# A nanobody against an McjB C-terminal domain

The surface covered by this nanobody combined helices, bearing leucines and charged side chains, with strands rich in aliphatic and aromatic residues and the loops beside them. It belonged to an alphaproteobacterial protein containing the C-terminal domain of the microcin J25-processing protein McjB.

Target sequence: MGAVATFLGLPAADRRLLLRALATIVRVRVLLRLQPLDRLRTWAQQKKPGNLPPRQLAWAVRTAARRAPGATCLVQALALQRLLSQQGHSSELHIGVARHDQAFEAHAWLTHCGEILIGADRHEEFTPLVAWPSNPG

Starting nanobody: EVQLVESGGGVVQPGGSLRLSCAASGFTGNILAMYWYRQAAGIERELIASIALLLGGFYVDSVKGRFTISRDNSENTMYLQMNSLRAEDTGLYYCAALGVRDADFYTYWGQGTLVTVSS

The predicted pose of the binder on its target:
């Protein structure tokens, strides 16, 4: 079954959310090239009222990212944080590193109420360095 | 373009001290974390200390209590204060920085500064 046929068979609300998720992914990719990360970080955390469930938002980002080349773990985590914030949900974006011989690898993942919504793959291998927003205490 | 320039290396007697500096330049302010690596002759480069924006310093056991990492965010400069130096601390010390390039994570590397601990 082709991607277009699958998309057209979804409920209208899911189709709109996927298009919004794709647009957000593209916007994050562009903004990461054009702006300091601090500004993008602030933008991603601006809350608005809403009621879409966090897991539905995570599904939309993961699904849209499969069709968006260059949707790295950082891009996906930022895009999901933005969508969660636009629905009034708090989240924490984590960045960690893992040592690998003469180099290290970085990974980003996102939590909401202690649950990893995106980037769970291999996250145990990484030592957390940064969380946005930072935890008090 | 991000550049990392190490300085402060030299020759010191056992028990002595050195302060290494890593000056970061050419940025737009997206340095997430900074690291010191050490490479002794015939051994692979190893992470010895790190510091992040919102976290204190991390140290491997072999340098804990003797080395102190710090960062001056206003000058984008990282320091490594090395006290109670030992012969096994001899090696090439590299600065590294974690940032973002082309919508992905990227590690920038300095050229290294040599530390020699000998009598």

All structures and outcomes came from computational prediction, and none was confirmed by experiment. Numbering runs sequentially along each chain and follows no antibody scheme. Every replacement was made in the binder, on the best design so far, called the baseline.

## The CDR loops over the hydrophobic face

The first mutant combined A33→L, L55→Y, A96→L and F105→W. Binder A33 had grazed target L129, L55 had rested on that same leucine, and A96 had made no lasting contact. Binder F105, in CDR3, had sat among target C73, L74, I95, A106, H107 and A108. Compared with the baseline, the mutant was predicted to bind more weakly. It had no reliable pose, so crowding by the larger tryptophan was only one possible cause.

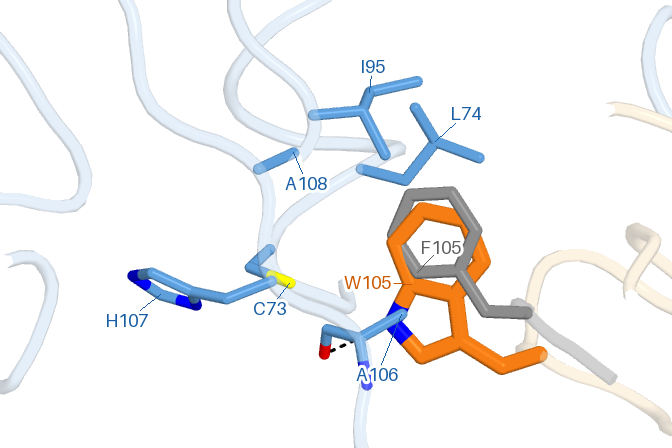
F105→W is shown with the old side chain in gray, the new one in orange, and target residues including L74, I95 and H107 in blue. These views use one predicted model apiece and draw its polar contacts as dashes; the text counts only contacts that most of the models share.

L55→I and A96→D changed the CDR2 leucine lying on target L129 and a CDR3 alanine with no regular partner. The pair made for a worse predicted binder. The nanobody shifted, I55 only brushed target A131 and S134, and D96 grazed target F104. Binder A52 also left target L129, suggesting that CDR2 had become less well seated.

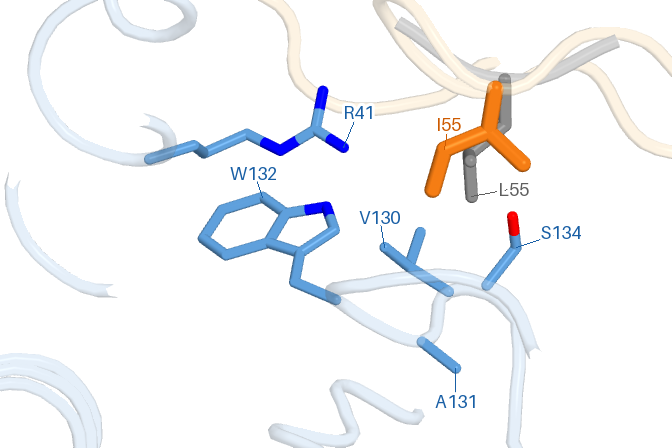
L55→I is shown near target A131, W132 and S134, with the old binder laid onto the new pose.

A33→R and F105→Y replaced the CDR1 alanine beside target L129 and the ring lodged between target L74, I95 and their neighbours. This mutant was a far weaker binder than the baseline in the prediction. No dependable structure emerged, although a charge or a hydroxyl could have been costly to bury on such a nonpolar surface.

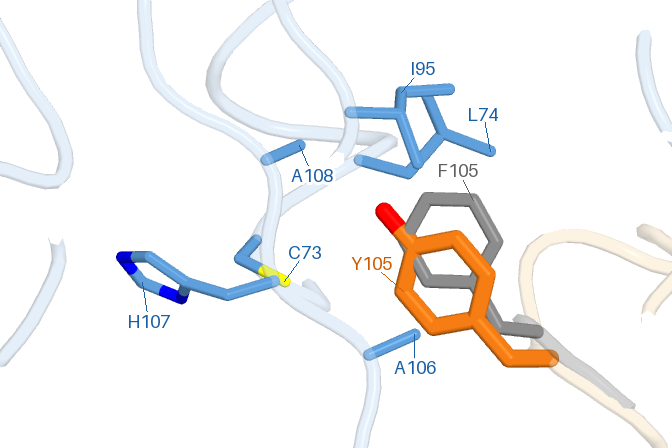
F105→Y is shown with target C73, L74, I95 and A106 to A108.

L98→Y and V100→F put aromatic rings in CDR3, where the leucine had lain against target A106 and the valine against target L74. Relative to the baseline, predicted binding fell sharply. The binder could not be placed with confidence, perhaps because one or both sites lacked room for a ring.

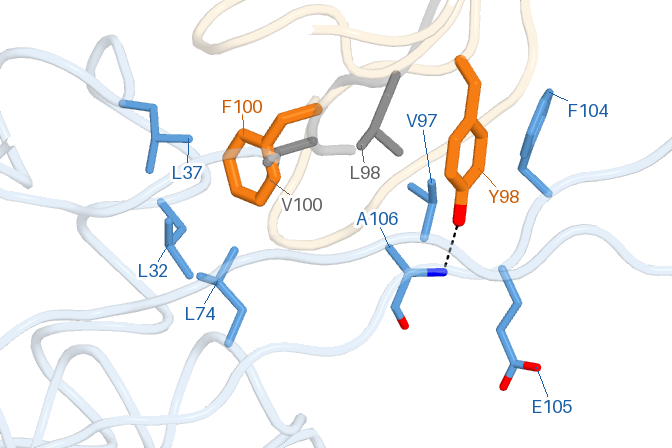
L98→Y and V100→F are shown with target residues including L74, V97 and A106.

Next came N30→K, L54→H, A96→F and F105→N. Binder N30 had skimmed target D38, L54 had leaned on target S134, A96 had lacked a stable contact, and F105 had occupied the pocket by target L74 and I95. The set made for a much worse computed binder. Its pose was uncertain, and loss of the hydrophobic ring at 105 was a plausible but unproven reason.

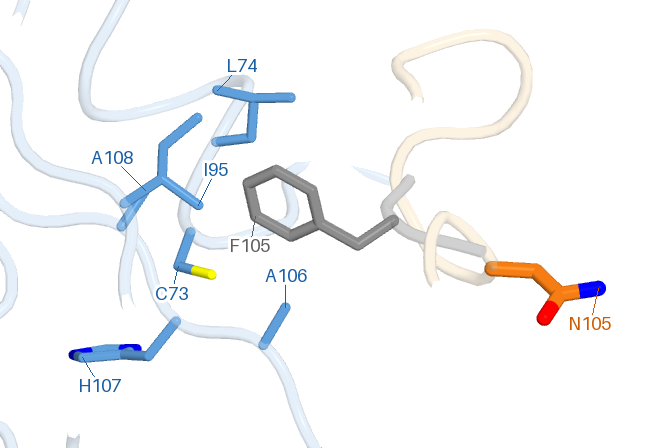
F105→N is shown with target residues including L74, I95 and H107.

## Around target F104

A33→L, G56→D, F58→Y and T107→N were tried together, still on the starting design. Binder A33 had lightly touched target L129, T107 had lain against target F104, and the two CDR2 residues had held no persistent contact. The mutant was a stronger predicted binder than the baseline, and all four replacements were carried forward.

Binder L33 now pressed against target F104 while N107 hydrogen-bonded to that residue's backbone. Binder D56 and Y58 found no steady partner. Engaging target F104 in two ways was a likely benefit, though no replacement was tested alone. A33→L had also appeared in the first mutant, a reminder that a losing combination does not condemn each of its members.

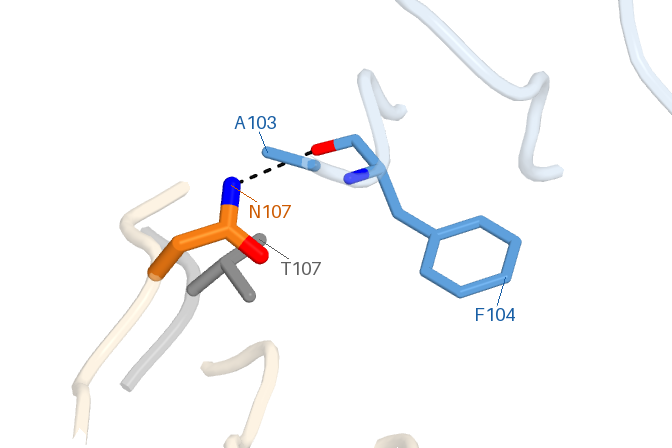
T107→N is shown beside target A103 and F104.

## The target helices and the T72 loop

L55→G and A103→G removed two side chains. In the new baseline, binder L55 only grazed target L129, while binder A103 nestled against target R29 and L32 and made a backbone hydrogen bond to target T72. Against that baseline, the mutant was predicted to bind less tightly. Binder G103 kept the hydrogen bond but lost the packing, and G55 made no lasting contact. Elsewhere, binder W109 reached target A103 and binder S50 left target F104. The alanine's methyl group may have supplied useful packing against the helix.

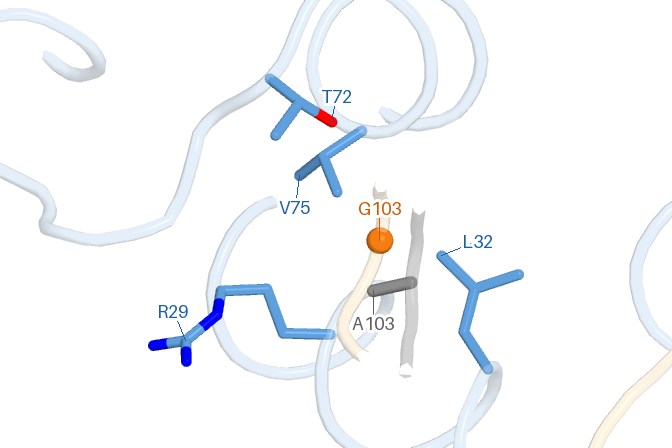
Binder A103→G is shown with target R29, L32, T72 and V75.

A103→H and N107→I altered the same alanine on target R29 and L32, along with the asparagine bonded to the backbone of target F104. They made for a far worse binder in the model. Binder H103 retained target R29 and T72 but not L32, and I107 touched target F104 without the hydrogen bond. The pose moved, trading several contacts: binder L33 and Y35 left target F104, while binder L32 gained target L37 and W132. Extra bulk at 103, the missing polar group at 107, or both could have been responsible.

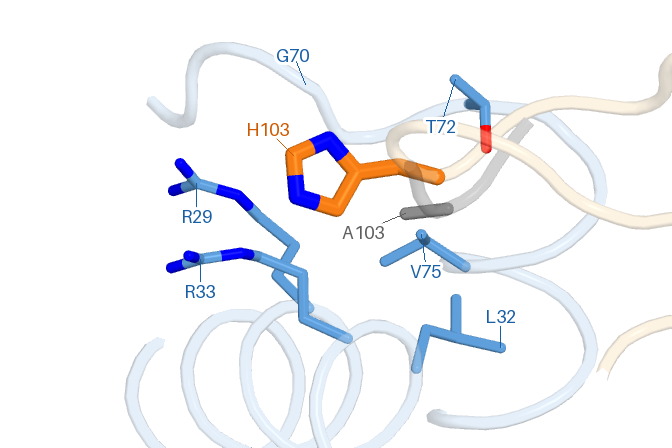
Binder A103→H is shown with target residues including R29, L32 and T72.

L32→R and D104→R placed arginines where the binder had rested on target I95 and T72, respectively. This mutant was expected to be a much weaker binder than the baseline. Binder R32 scarcely reached target D38, and R104 only skimmed target T72. Packing was also lost between binder L47 and target R99, and between binder A103 and target R29. Added positive charge probably suited neither the hydrophobic patch nor a surface already carrying several arginines.

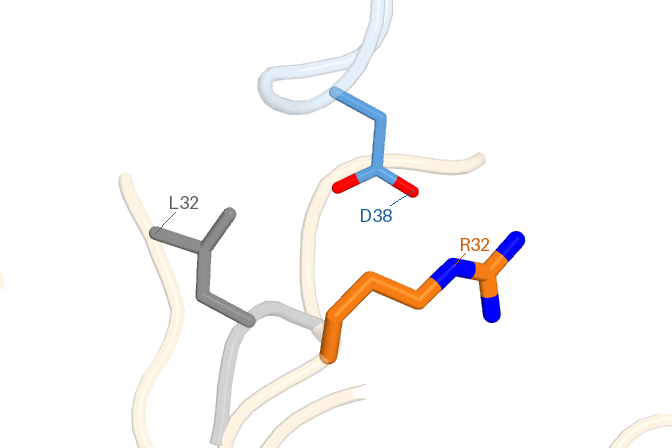
Binder L32→R is shown near target D38, with the old binder laid onto the new pose.

A103→E and F105→L changed the alanine against target R29 and L32 and the ring against target L74, I95 and A106 to A108. Beside the baseline, modelled binding was far weaker. Binder E103 formed salt bridges with target R29 and R33, but L105 no longer reached target A108. The pose shifted too, separating binder L33 from target F104 and binder Y37 from target Q102. The new charge pairs apparently could not offset a poorer overall fit.

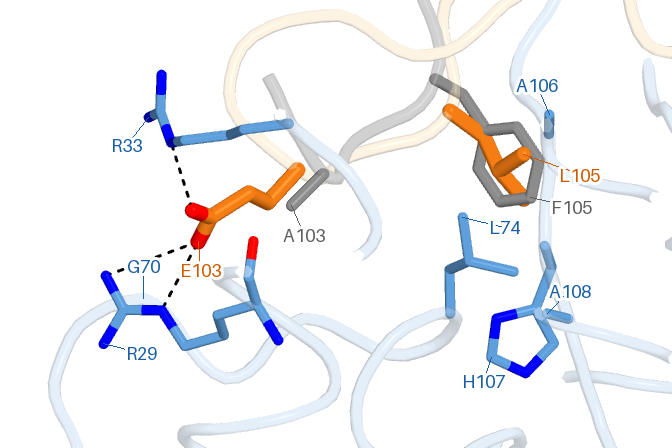
F105→L and A103→E are shown with target residues including R29, R33, L74 and A108.

## CDR1 and the edge near target D38

G29→S was paired with L55→G. Binder G29 had made no regular contact, and L55 had just brushed target L129. The pair made for a better predicted binder, and both replacements entered the baseline.

Binder S29 lay against target D38 and hydrogen-bonded to it, as a small hydroxyl side chain readily does with a carboxylate. Binder G55 had no steady partner. Binder F27, L32 and L98 gained packing with target Q35, W132 and V97, respectively, although binder S50 left target F104. The serine seemed the likelier source of the gain. Since L55→G was tolerated here, suspicion for the earlier loss fell mainly on A103→G.

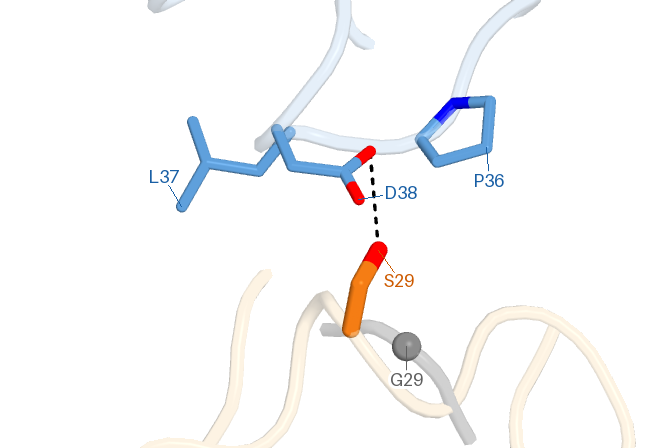
G29→S is shown beside target P36, L37 and D38.

S29→G, L33→R, D104→T and F105→M followed. Binder S29 had bonded to target D38, L33 had covered target F104 and L129, D104 had met target T72, and F105 had filled its pocket. The mutant was a far weaker computed binder than the baseline. No trustworthy pose was available to explain why, though both mutants with arginine at 33 had now fared badly, each also lacking binder F105.

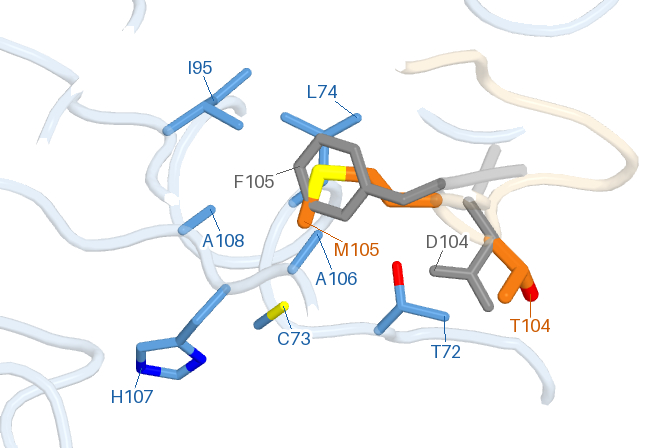
F105→M and D104→T are shown with target residues including T72, L74 and I95.

## CDR1 and CDR3 across the helical side

F27→D, L32→V, A52→V and A103→W spanned all three CDRs. Binder F27 had lain along target L34, Q35 and P36, binder L32 on target I95 and W132, A52 on target L129, and binder A103 on target R29 and L32. Compared with the baseline, predicted binding was much weaker. In a shifted pose, D27 had no stable contact, V32 lost target I95, and V52 moved to target V130. Binder W103 contacted target R29, L32 and R33, but binder L33 and Y37 lost their respective holds on target F104 and the Q102 backbone. The tryptophan's local gains may have come at the expense of the wider interface.

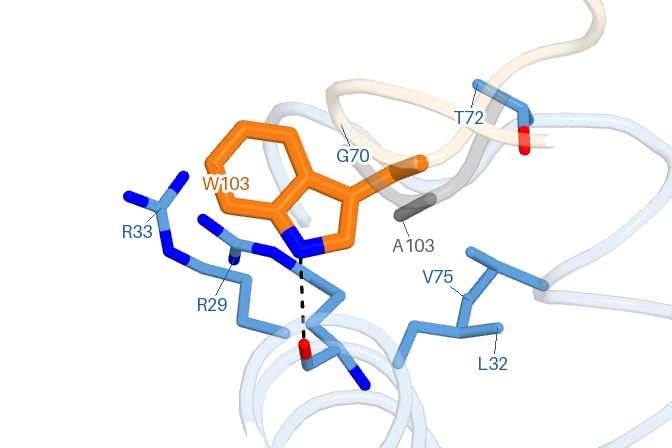
Binder A103→W is shown with target residues including R29, L32 and R33.

L33→I and A103→G changed the leucine on target F104 and L129 and the alanine on target R29 and L32. They made for a far worse predicted binder. Binder I33 kept only target F104, and G103 kept only its backbone bond to target T72. Binder S29 and L98 also lost packing with target D38 and V97. Small losses in both loops probably added up.

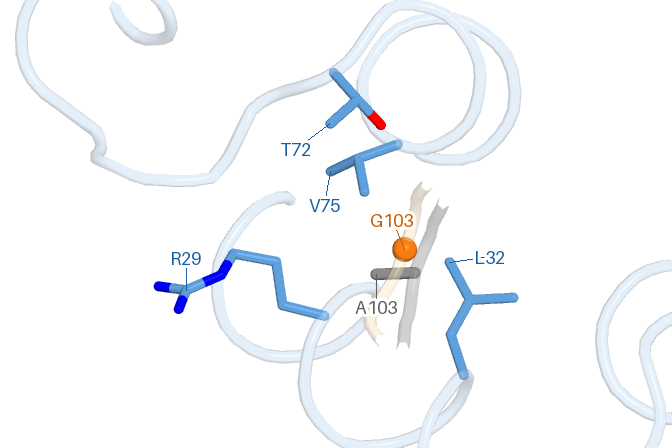
Binder A103→G is shown among target R29, L32, T72 and V75.

Another mutant carried F27→K, L32→V, L98→T and A103→V. In that order, the old residues had touched target L34 to P36, target I95 and W132, target V97 and A106, and target R29, L32 and T72. It was modelled as a much weaker binder than the baseline. Binder K27 disengaged, V32 lost target I95, and T98 made only glancing contacts. Binder V103 added target G70 and V75, but the pose shifted and binder L33 again left target F104. Thinner hydrophobic packing at several sites was a reasonable explanation.

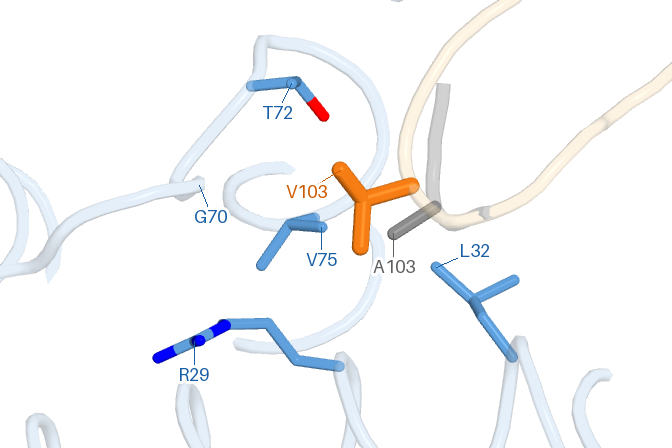
Binder A103→V is shown with target R29, L32, G70, T72 and V75.

S29→F, G57→I, V100→I and A103→G were also combined. Binder S29 had bonded to target D38, G57 had lacked a partner, V100 had touched target L74, and A103 had sat on target R29 and L32. Against the baseline, predicted binding dropped steeply. Binder I100 added target L37, but F29 and I57 found no lasting contact and G103 kept just its backbone bond. The pose moved, and binder F27 came off target Q35 and P36. Losing the serine's bond and the alanine's packing probably outweighed the added contact.

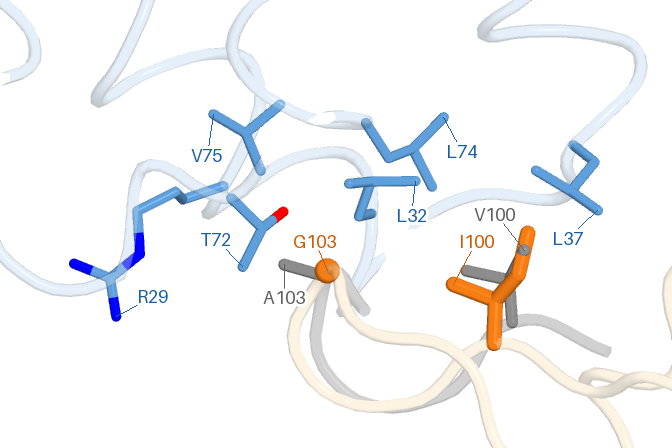
A103→G and V100→I are shown with target residues including R29, L37, T72 and L74.

## The whole interface

The best design carried G29→S, A33→L, L55→G, G56→D, F58→Y and T107→N. It was predicted to bind far better than the starting nanobody, and its interface was modelled with confidence.

Final nanobody: EVQLVESGGGVVQPGGSLRLSCAASGFTSNILLMYWYRQAAGIERELIASIALLGDGYYVDSVKGRFTISRDNSENTMYLQMNSLRAEDTGLYYCAALGVRDADFYNYWGQGTLVTVSS

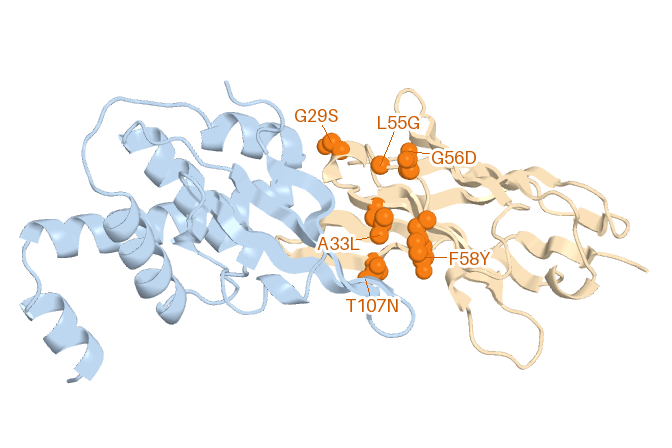
The final complex is shown with the target in pale blue, the binder in pale orange, and the side chains that differ from the start as orange spheres.

In CDR3, the predictions favored phenylalanine at 105 for the pocket formed by target L74, I95 and A106 to A108, supported by aliphatic residues at 98 and 100. They favored alanine at binder 103, against target R29 and L32 with its backbone bonded to target T72. In CDR1, they favored an aromatic ring at 27 along target L34 to P36, leucine at 32 on target I95 and W132, and leucine at 33 on target F104 and L129.

Around this hydrophobic centre, the preferred design placed polar groups: serine at 29 for target D38, asparagine at 107 for the backbone of target F104, and aspartate at 102 for a salt bridge with target R33. The binder's framework took part as well, with Y37 and E44 bonding to target Q102 and L47 resting on target R99 and F104. Those framework residues and binder D102 were never varied.

Because replacements always came in groups, the cautions are inferences. The predictions disfavored combinations that replaced binder F105, made binder 103 smaller or larger than alanine, put rings at 98 and 100, or introduced charge at 27, 32 or 33. They favored modest additions that left the pose intact over new contacts that came with a displaced binder.